# Editing a minibinder against an alpha/beta hydrolase

The binder covers a patch of an alpha/beta hydrolase formed by helices and loops near the end of the target chain. Leucines, isoleucines and a methionine give this surface a nonpolar middle, bordered by histidines, acidic side chains and exposed backbone.

Target sequence: MLNEGETSMFTSITYLQSGNEKQQKIYDVLNSLNIMEDLALYNPVLCGTIPIRIDTPQSDLDIVMEVYNFDVFEQEMRSLYGSYGGFNIKKKKIKGTESIKVNFEFEGFEFELFAQPKPVRNQNAYRHMIVEHMLLMQHPHIREEVIRLKEQGLKTEPAFAQVLNIDGDPYEELILLGQEMKLW

Starting binder, 63 residues: MEAFESLSPSGQIALIILRRQARKGGSKSPDWLYAILAEESPAWAEYRRRRRDDDDDDDDDDQ

Structure prediction before any mutation:
Amino acid sequence: MLNEGETSMFTSITYLQSGNEKQQKIYDVLNSLNIMEDLALYNPVLCGTIPIRIDTPQSDLDIVMEVYNFDVFEQEMRSLYGSYGGFNIKKKKIKGTESIKVNFEFEGFEFELFAQPKPVRNQNAYRHMIVEHMLLMQHPHIREEVIRLKEQGLKTEPAFAQVLNIDGDPYEELILLGQEMKLW
Amino acid sequence: MEAFESLSPSGQIALIILRRQARKGGSKSPDWLYAILAEESPAWAEYRRRRRDDDDDDDDDDQ
């Protein structure tokens, strides 16, 4: 049976303290901004490539959240982060789901805050990270090839799909794979 | 072949991927997935050996 307990580590950022040099730096940056505490009511989760160590030098800090009142959230984002460089808010609908994206720069990192009106564990960004994490844990030799493909210009999910030789939309196929792996 | 439940987590994931690819009928799965199963099962090792022999013959003769 696959080990579902291996993914609970991502519910907080404490694992970054014992990670690689970049993860430790990011732990300090996140605490300096107090962002995980300031956003605690939205159940923030650091997602993307840095938590699972397939990042490139250009990788962003992706924070995924559960938000239902977008007007209140937008006002709070402007209040907290509106003075930082590159601050921008975009609302859009992704596959029928209302979404809001907030970007800004802090301490040399590009932040991307992403929110949908559903639990983070049900959002694609989180689920992509979880299935990718499990693949890297169980088949660790693919890590170097995924990173190599990303450095050549592929995005993360396309890189995993290429290594696995999966046909179709990589973003959809990895979710279906995670479902069959019983990760959610 | 080995029952799904008797495989390691690594083998279980490899088998899930192989089964999905077989159902879809698309591109061939990479050999390294079969190599993972071959480490856990003599039946999979034999299957992999035969599969690699068939692939080598096709690649060498055509074109």
């Amino acid at each position: 049976m696959l080990n579902e307990g291996e993914t609970s580590m991502f519910t907080s950022i404490t694992y970054l303290q014992s990670g690689n040099e970049k993860q430790q730096k990011i732990y300090d940056v996140l605490n300096s901004l107090n962002i995980m505490e300031d956003l605690a009511l939205y159940n923030p989760v650091l997602c993307g490539t840095i938590p699972i160590r397939i990042d490139t030098p250009q990788s962003d800090l992706d924070i995924v959240m559960e938000v239902y009142n977008f007007d209140v959230f937008e006002q709070e984002m402007r209040s907290l982060y509106g003075s930082y460089g590159g601050f921008n808010i975009k609302k859009k609908k992704i596959k029928g789901t209302e979404s809001i994206k907030v970007n800004f720069e802090f301490e040399g990192f590009e932040f991307e805050l992403f929110a949908q009106p559903k639990p983070v564990r049900n959002q694609n960004a989180y689920r992509h990270m979880i299935v990718e994490h499990m693949l890297l844990m169980q088949h660790p030799h693919i890590r170097e090839e995924v990173i190599r493909l990303k450095e050549q210009g592929l995005k993360t999910e396309p890189a995993f799909a290429q290594v696995l030789n999966i046909d179709g939309d990589p973003y959809e196929e990895l979710i279906l794979l995670g479902q069959e792996m019983k990760l959610w | 072949m080995e029952a799904f439940e008797s495989l390691s987590p690594s083998g279980q994931i490899a088998l899930i991927i192989l089964r999905r690819q077989a159902r879809k009928g698309g591109s061939k799965s990479p050999d390294w997935l079969y190599a993972i199963l071959a480490e856990e099962s003599p039946a999979w090792a034999e299957y992999r050996r035969r599969r690699r022999d068939d692939d080598d013959d096709d690649d060498d003769d055509d074109q």

Nothing here is measured: all structures and outcomes are computed predictions.

The binder reaches the target through its first helix, the following loop and its second helix. Each mutant is compared with the parent sequence, the best design so far. Residues numbered above 63 are the target's, as is Leu2; the rest are the binder's.

## S27K/R51V

S27K/R51V scores below the parent sequence. In the binder's loop, Ser27 hydrogen-bonds to target Asp167 through both side chain and backbone. Lysine keeps the backbone bond, forms a salt bridge and touches Asn165, while position 51 stays off the interface. These contacts do not explain the decline.

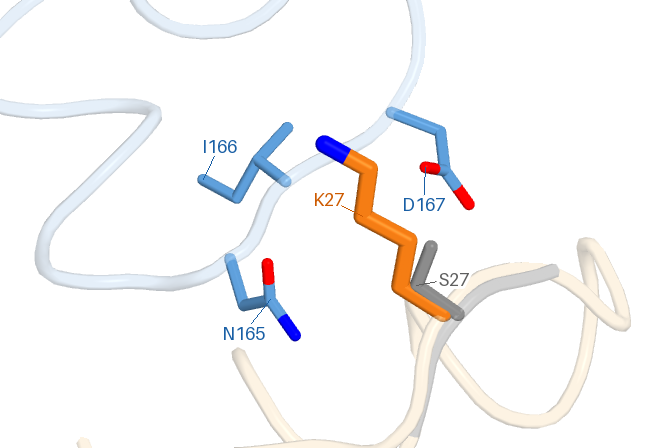
S27K beside target Asn165, Ile166 and Asp167, with the old side chain gray, the new one orange and target residues blue. Each close-up shows one of several predicted models, with close polar atoms joined by dashes; a bond that most other predictions lack is treated as absent in the text.

## Q21H/A43E

Predicted affinity is essentially unchanged with Q21H/A43E. On the first helix, Gln21 bonds to the backbone of target Asn165 and rests against Ile166. Histidine trades that packing for a bond to the Leu164 backbone, apparently an even exchange. Position 43 makes no lasting contact. Neither edit is kept.

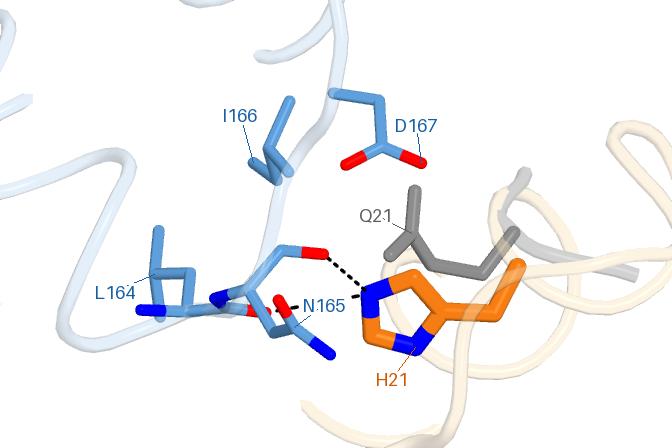
Q21H with target Leu164, Asn165, Ile166 and Asp167.

## R23K/P30Q

With R23K/P30Q, the modelled interface deteriorates. Lysine retains the charge of Arg23 but loses its salt bridge to target Glu180, perhaps because its reach is shorter. In the loop, Gln30 bonds to the Val163 backbone but gives up proline's packing against Leu164. Binder Ile17 also loses touch with Leu177.

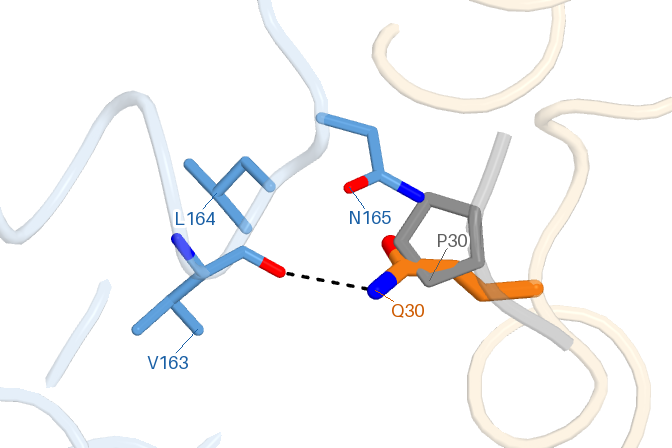
P30Q with target Val163, Leu164 and Asn165.

## K24S/E40D

K24S/E40D scores far below the parent sequence, and the binder can no longer be placed reliably. Lys24 pairs with target Glu173 and bonds to the Asp167 backbone; serine lacks the charge and length to do the same. Glu40 has no stable contact, making K24S the likelier cause.

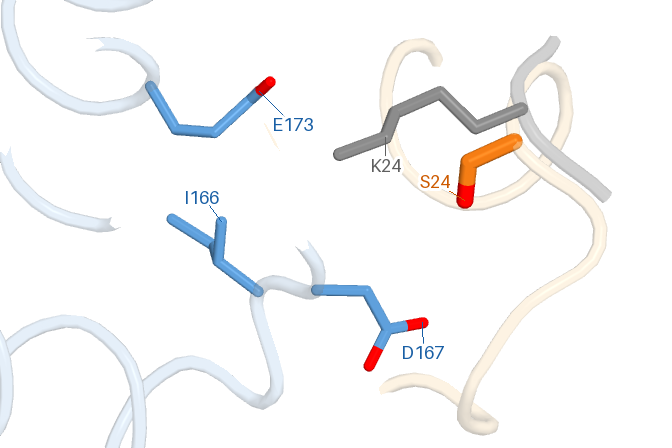
K24S with target Ile166, Asp167 and Glu173.

## A14T/W32V

Predicted affinity is much lower for A14T/W32V, whose binding mode is uncertain. Trp32, on the second helix, lies against target His139, His141, Ile142 and Leu164 and bonds to the Val163 backbone. Valine offers neither the broad ring nor its hydrogen-bond donor. Ala14 only grazes His139, though a bulkier threonine could also contribute.

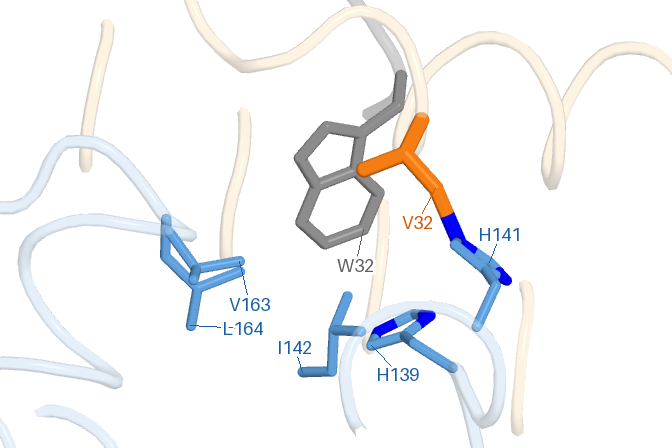
W32V with target His139, His141, Ile142, Val163 and Leu164.

## R20W/R23E/L33F

The modelled interface deteriorates sharply under R20W/R23E/L33F, leaving no dependable placement. Arg20 pairs with target Glu173 and Glu180 while lying across Leu176 and Leu177. Tryptophan removes that charge, Glu23 may repel Glu180, and Phe33 adds bulk near His139. Their separate effects are unknown.

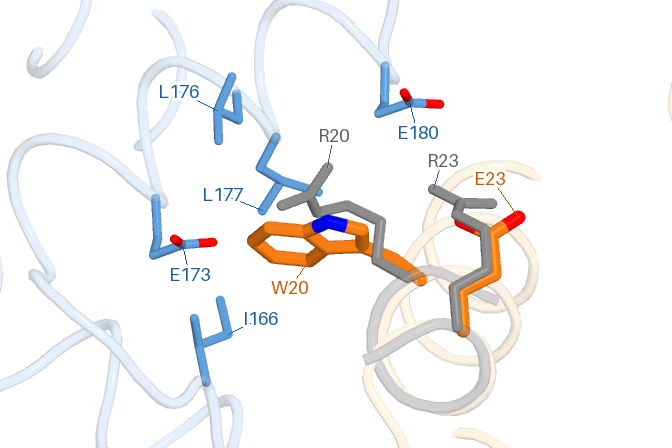
R20W and R23E with target Ile166, Glu173, Leu176, Leu177 and Glu180.

## I13V/Q21H/K28P

I13V/Q21H/K28P scores above the parent sequence and replaces it. The smaller Val13 still touches target Leu2, Gln138, His139 and Met181. His21 bonds to the backbone of Leu164 and Asn165, and Pro28 preserves the loop's backbone bond to Asn165. Proline may stiffen the loop usefully, but no edit can be credited alone.

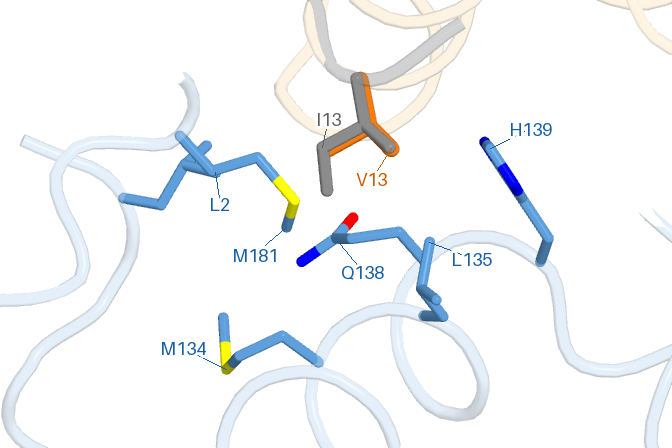
I13V with target Leu2, Met134, Leu135, Gln138, His139 and Met181.

## R20Y/W32M

R20Y/W32M gives much lower predicted affinity and no trustworthy binding mode. Tyrosine cannot form Arg20's salt bridges to target Glu173 and Glu180. Methionine is nonpolar but lacks Trp32's flat face and its donor for the Val163 backbone. Either loss could matter.

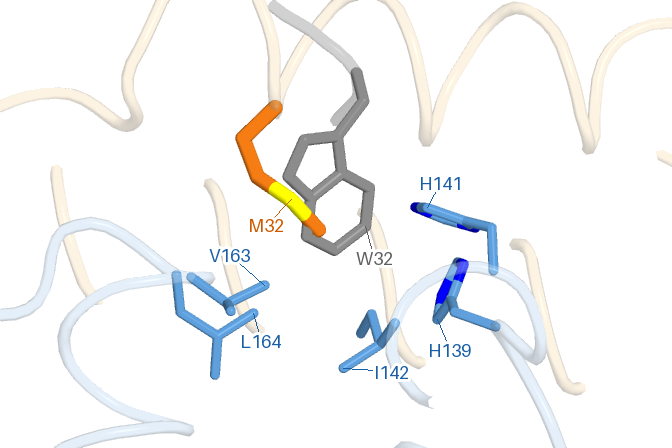
W32M with target His139, His141, Ile142, Val163 and Leu164.

## R20N/G25H

R20N/G25H also scores far below the parent sequence, with the binder's position unresolved. Short, neutral asparagine is unlikely to span the target's glutamates or cover Leu177 as Arg20 does. Replacing Gly25, which brushes Asp167, may also restrict the loop's backbone.

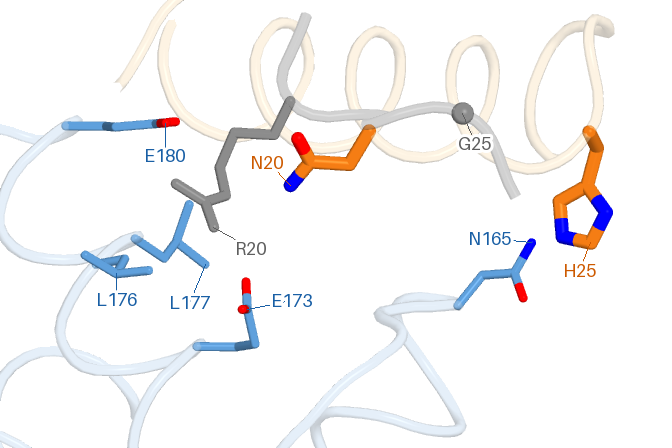
R20N and G25H with target Asn165, Glu173, Leu176, Leu177 and Glu180.

## V13S/I16Y

V13S/I16Y makes the modelled interface deteriorate markedly. Ser13 gains a hydrogen bond to target His139 but abandons Leu2 and Met181, and nearby Ser10 loses its backbone bond to His139. Tyr16 touches Glu180 and Met181, as isoleucine does. Lost nonpolar cover at position 13 is a plausible cause.

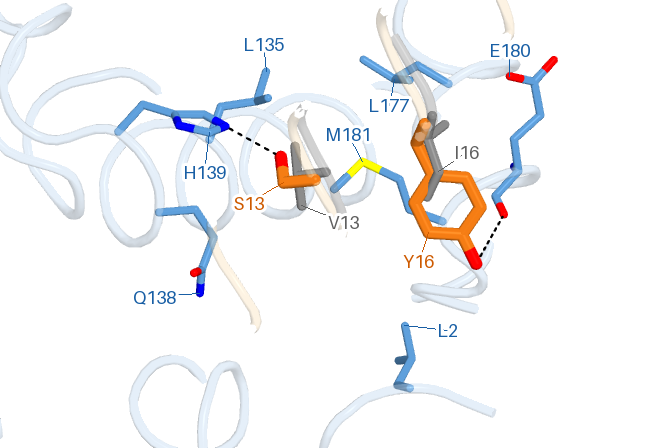
V13S and I16Y with target Leu2, Leu135, Gln138, His139, Leu177, Glu180 and Met181.

## L18I/S29A

Predicted affinity is higher with L18I/S29A, which becomes the parent sequence. Neither position 18 in the first helix nor position 29 in the loop holds a contact, before or after. Binder Arg20 gains a bond to the backbone of target Glu173, so the benefit may be indirect.

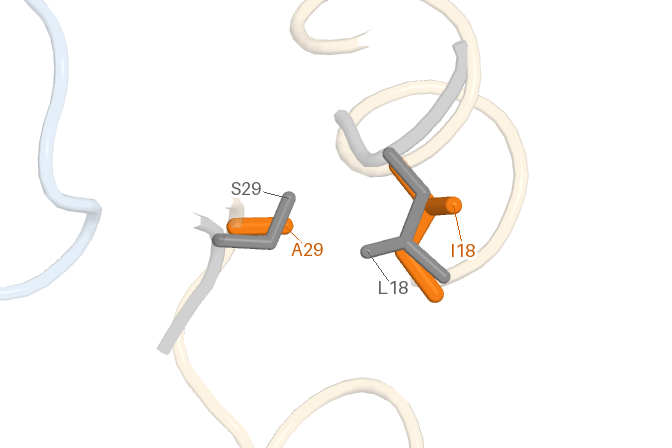
L18I and S29A, with no target residue close enough to be drawn.

## I16F/R20Y/S27R

I16F/R20Y/S27R scores below the parent sequence. Phe16 touches target Glu180 and Met181. Tyr20 exchanges salt bridges for broader packing and still hydrogen-bonds to Glu173, while Arg27 replaces serine's bonds to Asp167 with a salt bridge. Binder Trp32 loses its hold on Val163. Since Tyr20 can be accommodated here, W32M may explain much of the R20Y/W32M result.

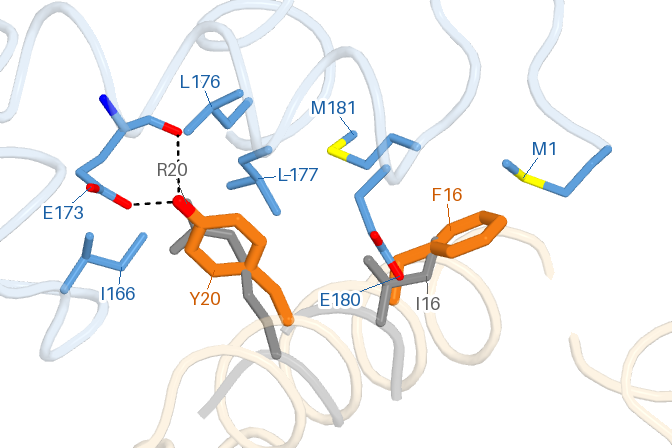
R20Y and I16F with target Met1, Ile166, Glu173, Leu176, Leu177, Glu180 and Met181.

## V13L/R20W/S27L

V13L/R20W/S27L scores about level with the parent sequence and is not adopted. Leu13 reaches target Leu135 instead of Leu2. Trp20 spreads across Ile166, Leu176, Leu177 and both glutamates, and Leu27 rests on Asn165 and Asp167. Packing, together with a new salt bridge from binder Lys24 to Asp167, may offset the lost polar bonds. A charge at position 20 thus appears dispensable in this setting.

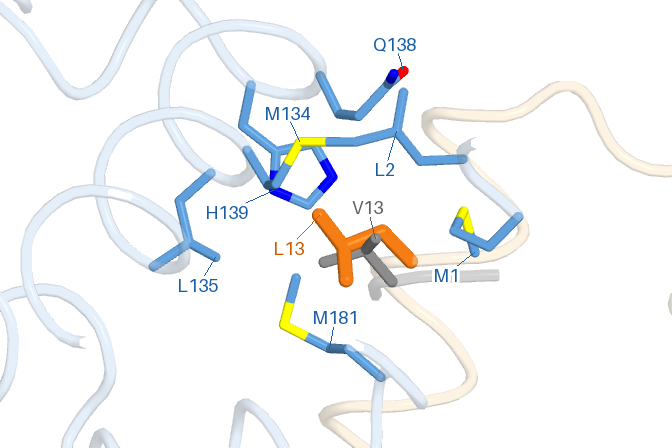
V13L with target Met1, Leu2, Met134, Leu135, Gln138, His139 and Met181.

## I16V/I17A/G26A

For I16V/I17A/G26A, predicted affinity is far lower. Val16 still reaches target Met181, but Ala17 hardly meets Leu177, which isoleucine covers. Position 26 remains marginal to Asp167. Binder Arg23 and Lys24 lose their salt bridges, suggesting that the helix sits differently with smaller side chains beneath it.

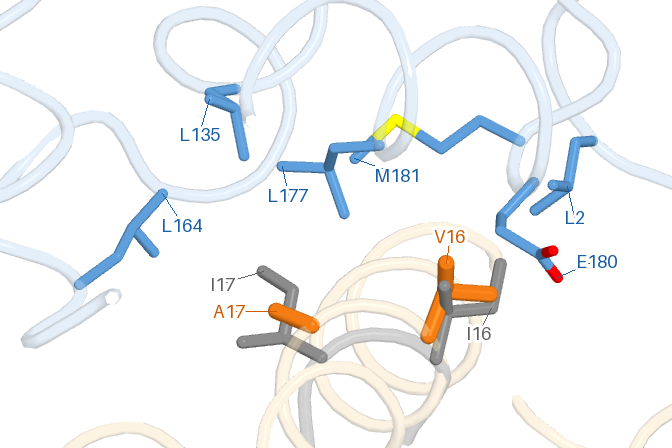
I16V and I17A with target Leu2, Leu135, Leu164, Leu177, Glu180 and Met181.

## I16Y/I17V/S27Q

The modelled interface deteriorates with I16Y/I17V/S27Q. Tyr16 extends to target Leu2, Val17 keeps contact with Leu177, and Gln27 retains the Asp167 bonds while adding one to the Asn165 backbone. However, binder Trp32 parts from Val163 and Arg20 from the Glu173 backbone, which may outweigh those gains.

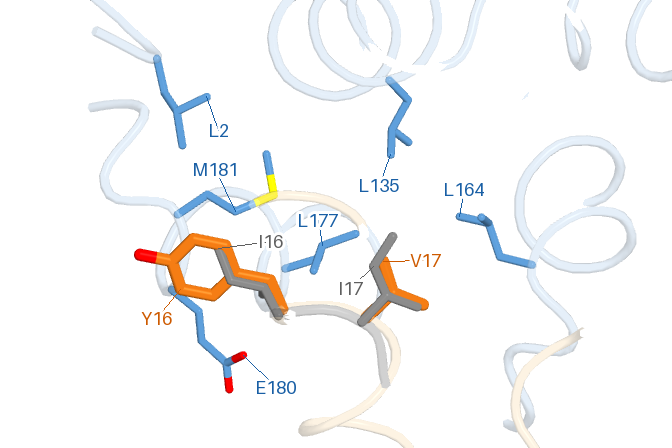
I16Y and I17V with target Leu2, Leu135, Leu164, Leu177, Glu180 and Met181.

## S27K/E40D

S27K/E40D has lower predicted affinity than the parent sequence. Lys27 forms a salt bridge to target Asp167 but keeps neither of serine's hydrogen bonds. Position 40 stays clear of the target. Binder Trp32 again loses its bond and packing to Val163, a possible source of the drop.

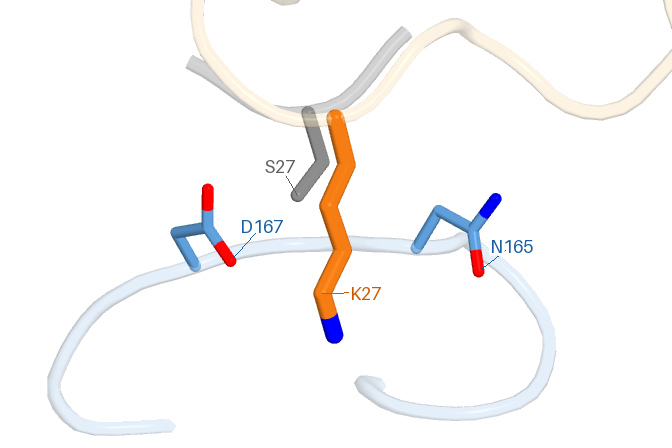
S27K with target Asn165 and Asp167.

## S27K/D57A

S27K/D57A leaves the modelled interface about as good as before, and the parent sequence stays. Here Lys27 has both the salt bridge and the backbone bond to target Asp167, while position 57 makes no contact. Binder Trp32 loses its Val163 packing but keeps the hydrogen bond. With none of its partner edits does S27K bring a gain.

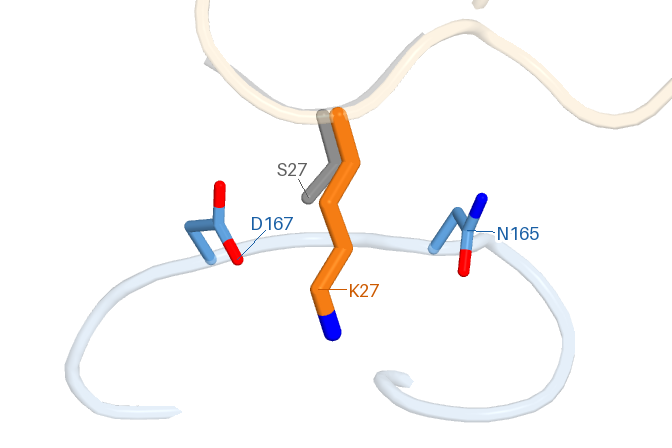
S27K beside target Asn165 and Asp167.

## The resulting design

The best design carries I13V/L18I/Q21H/K28P/S29A. It scores far above the starting binder, and its interface is predicted with confidence.

Final sequence: MEAFESLSPSGQVALIIIRRHARKGGSPAPDWLYAILAEESPAWAEYRRRRRDDDDDDDDDDQ

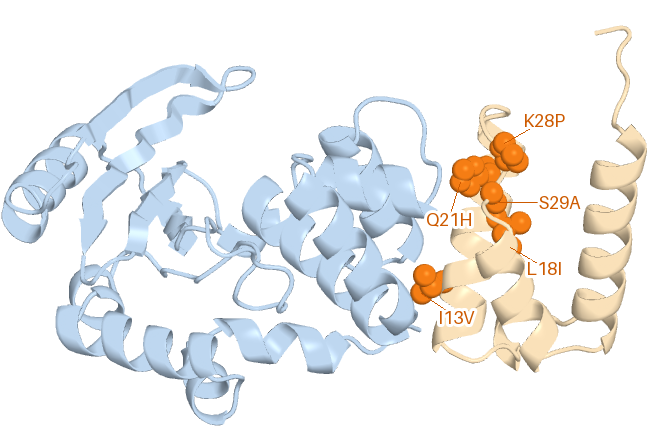
The final complex, with the target pale blue, the binder pale orange and side chains that differ from the start as orange spheres.

## What the target wants

The predictions favor nonpolar side chains along the binder's first helix: valine or possibly leucine at 13 against target His139 and Met181, and isoleucines at 16 and 17 against Met181 and Leu177. Ser10 adds hydrogen bonds around Gln138. On the second helix, they favor Trp32, packed among His139, His141, Ile142 and Leu164 and bonded to the Val163 backbone.

Facing target Glu173 and Glu180, the predictions favor the long, positive Arg20, Arg23 and Lys24, although tryptophan at 20 is tolerated in one combination. Along target Leu164 to Asp167, they favor hydrogen bonds from His21, Ser27 and the Pro28 backbone, with packing from Pro30.

The edits to avoid, judging from mutants that each combine several, are replacing Trp32, putting serine at 13 or alanine at 17, enlarging position 16 to an aromatic ring, and placing short or acidic side chains opposite the glutamates. Adding a positive charge at 27 brings no predicted advantage.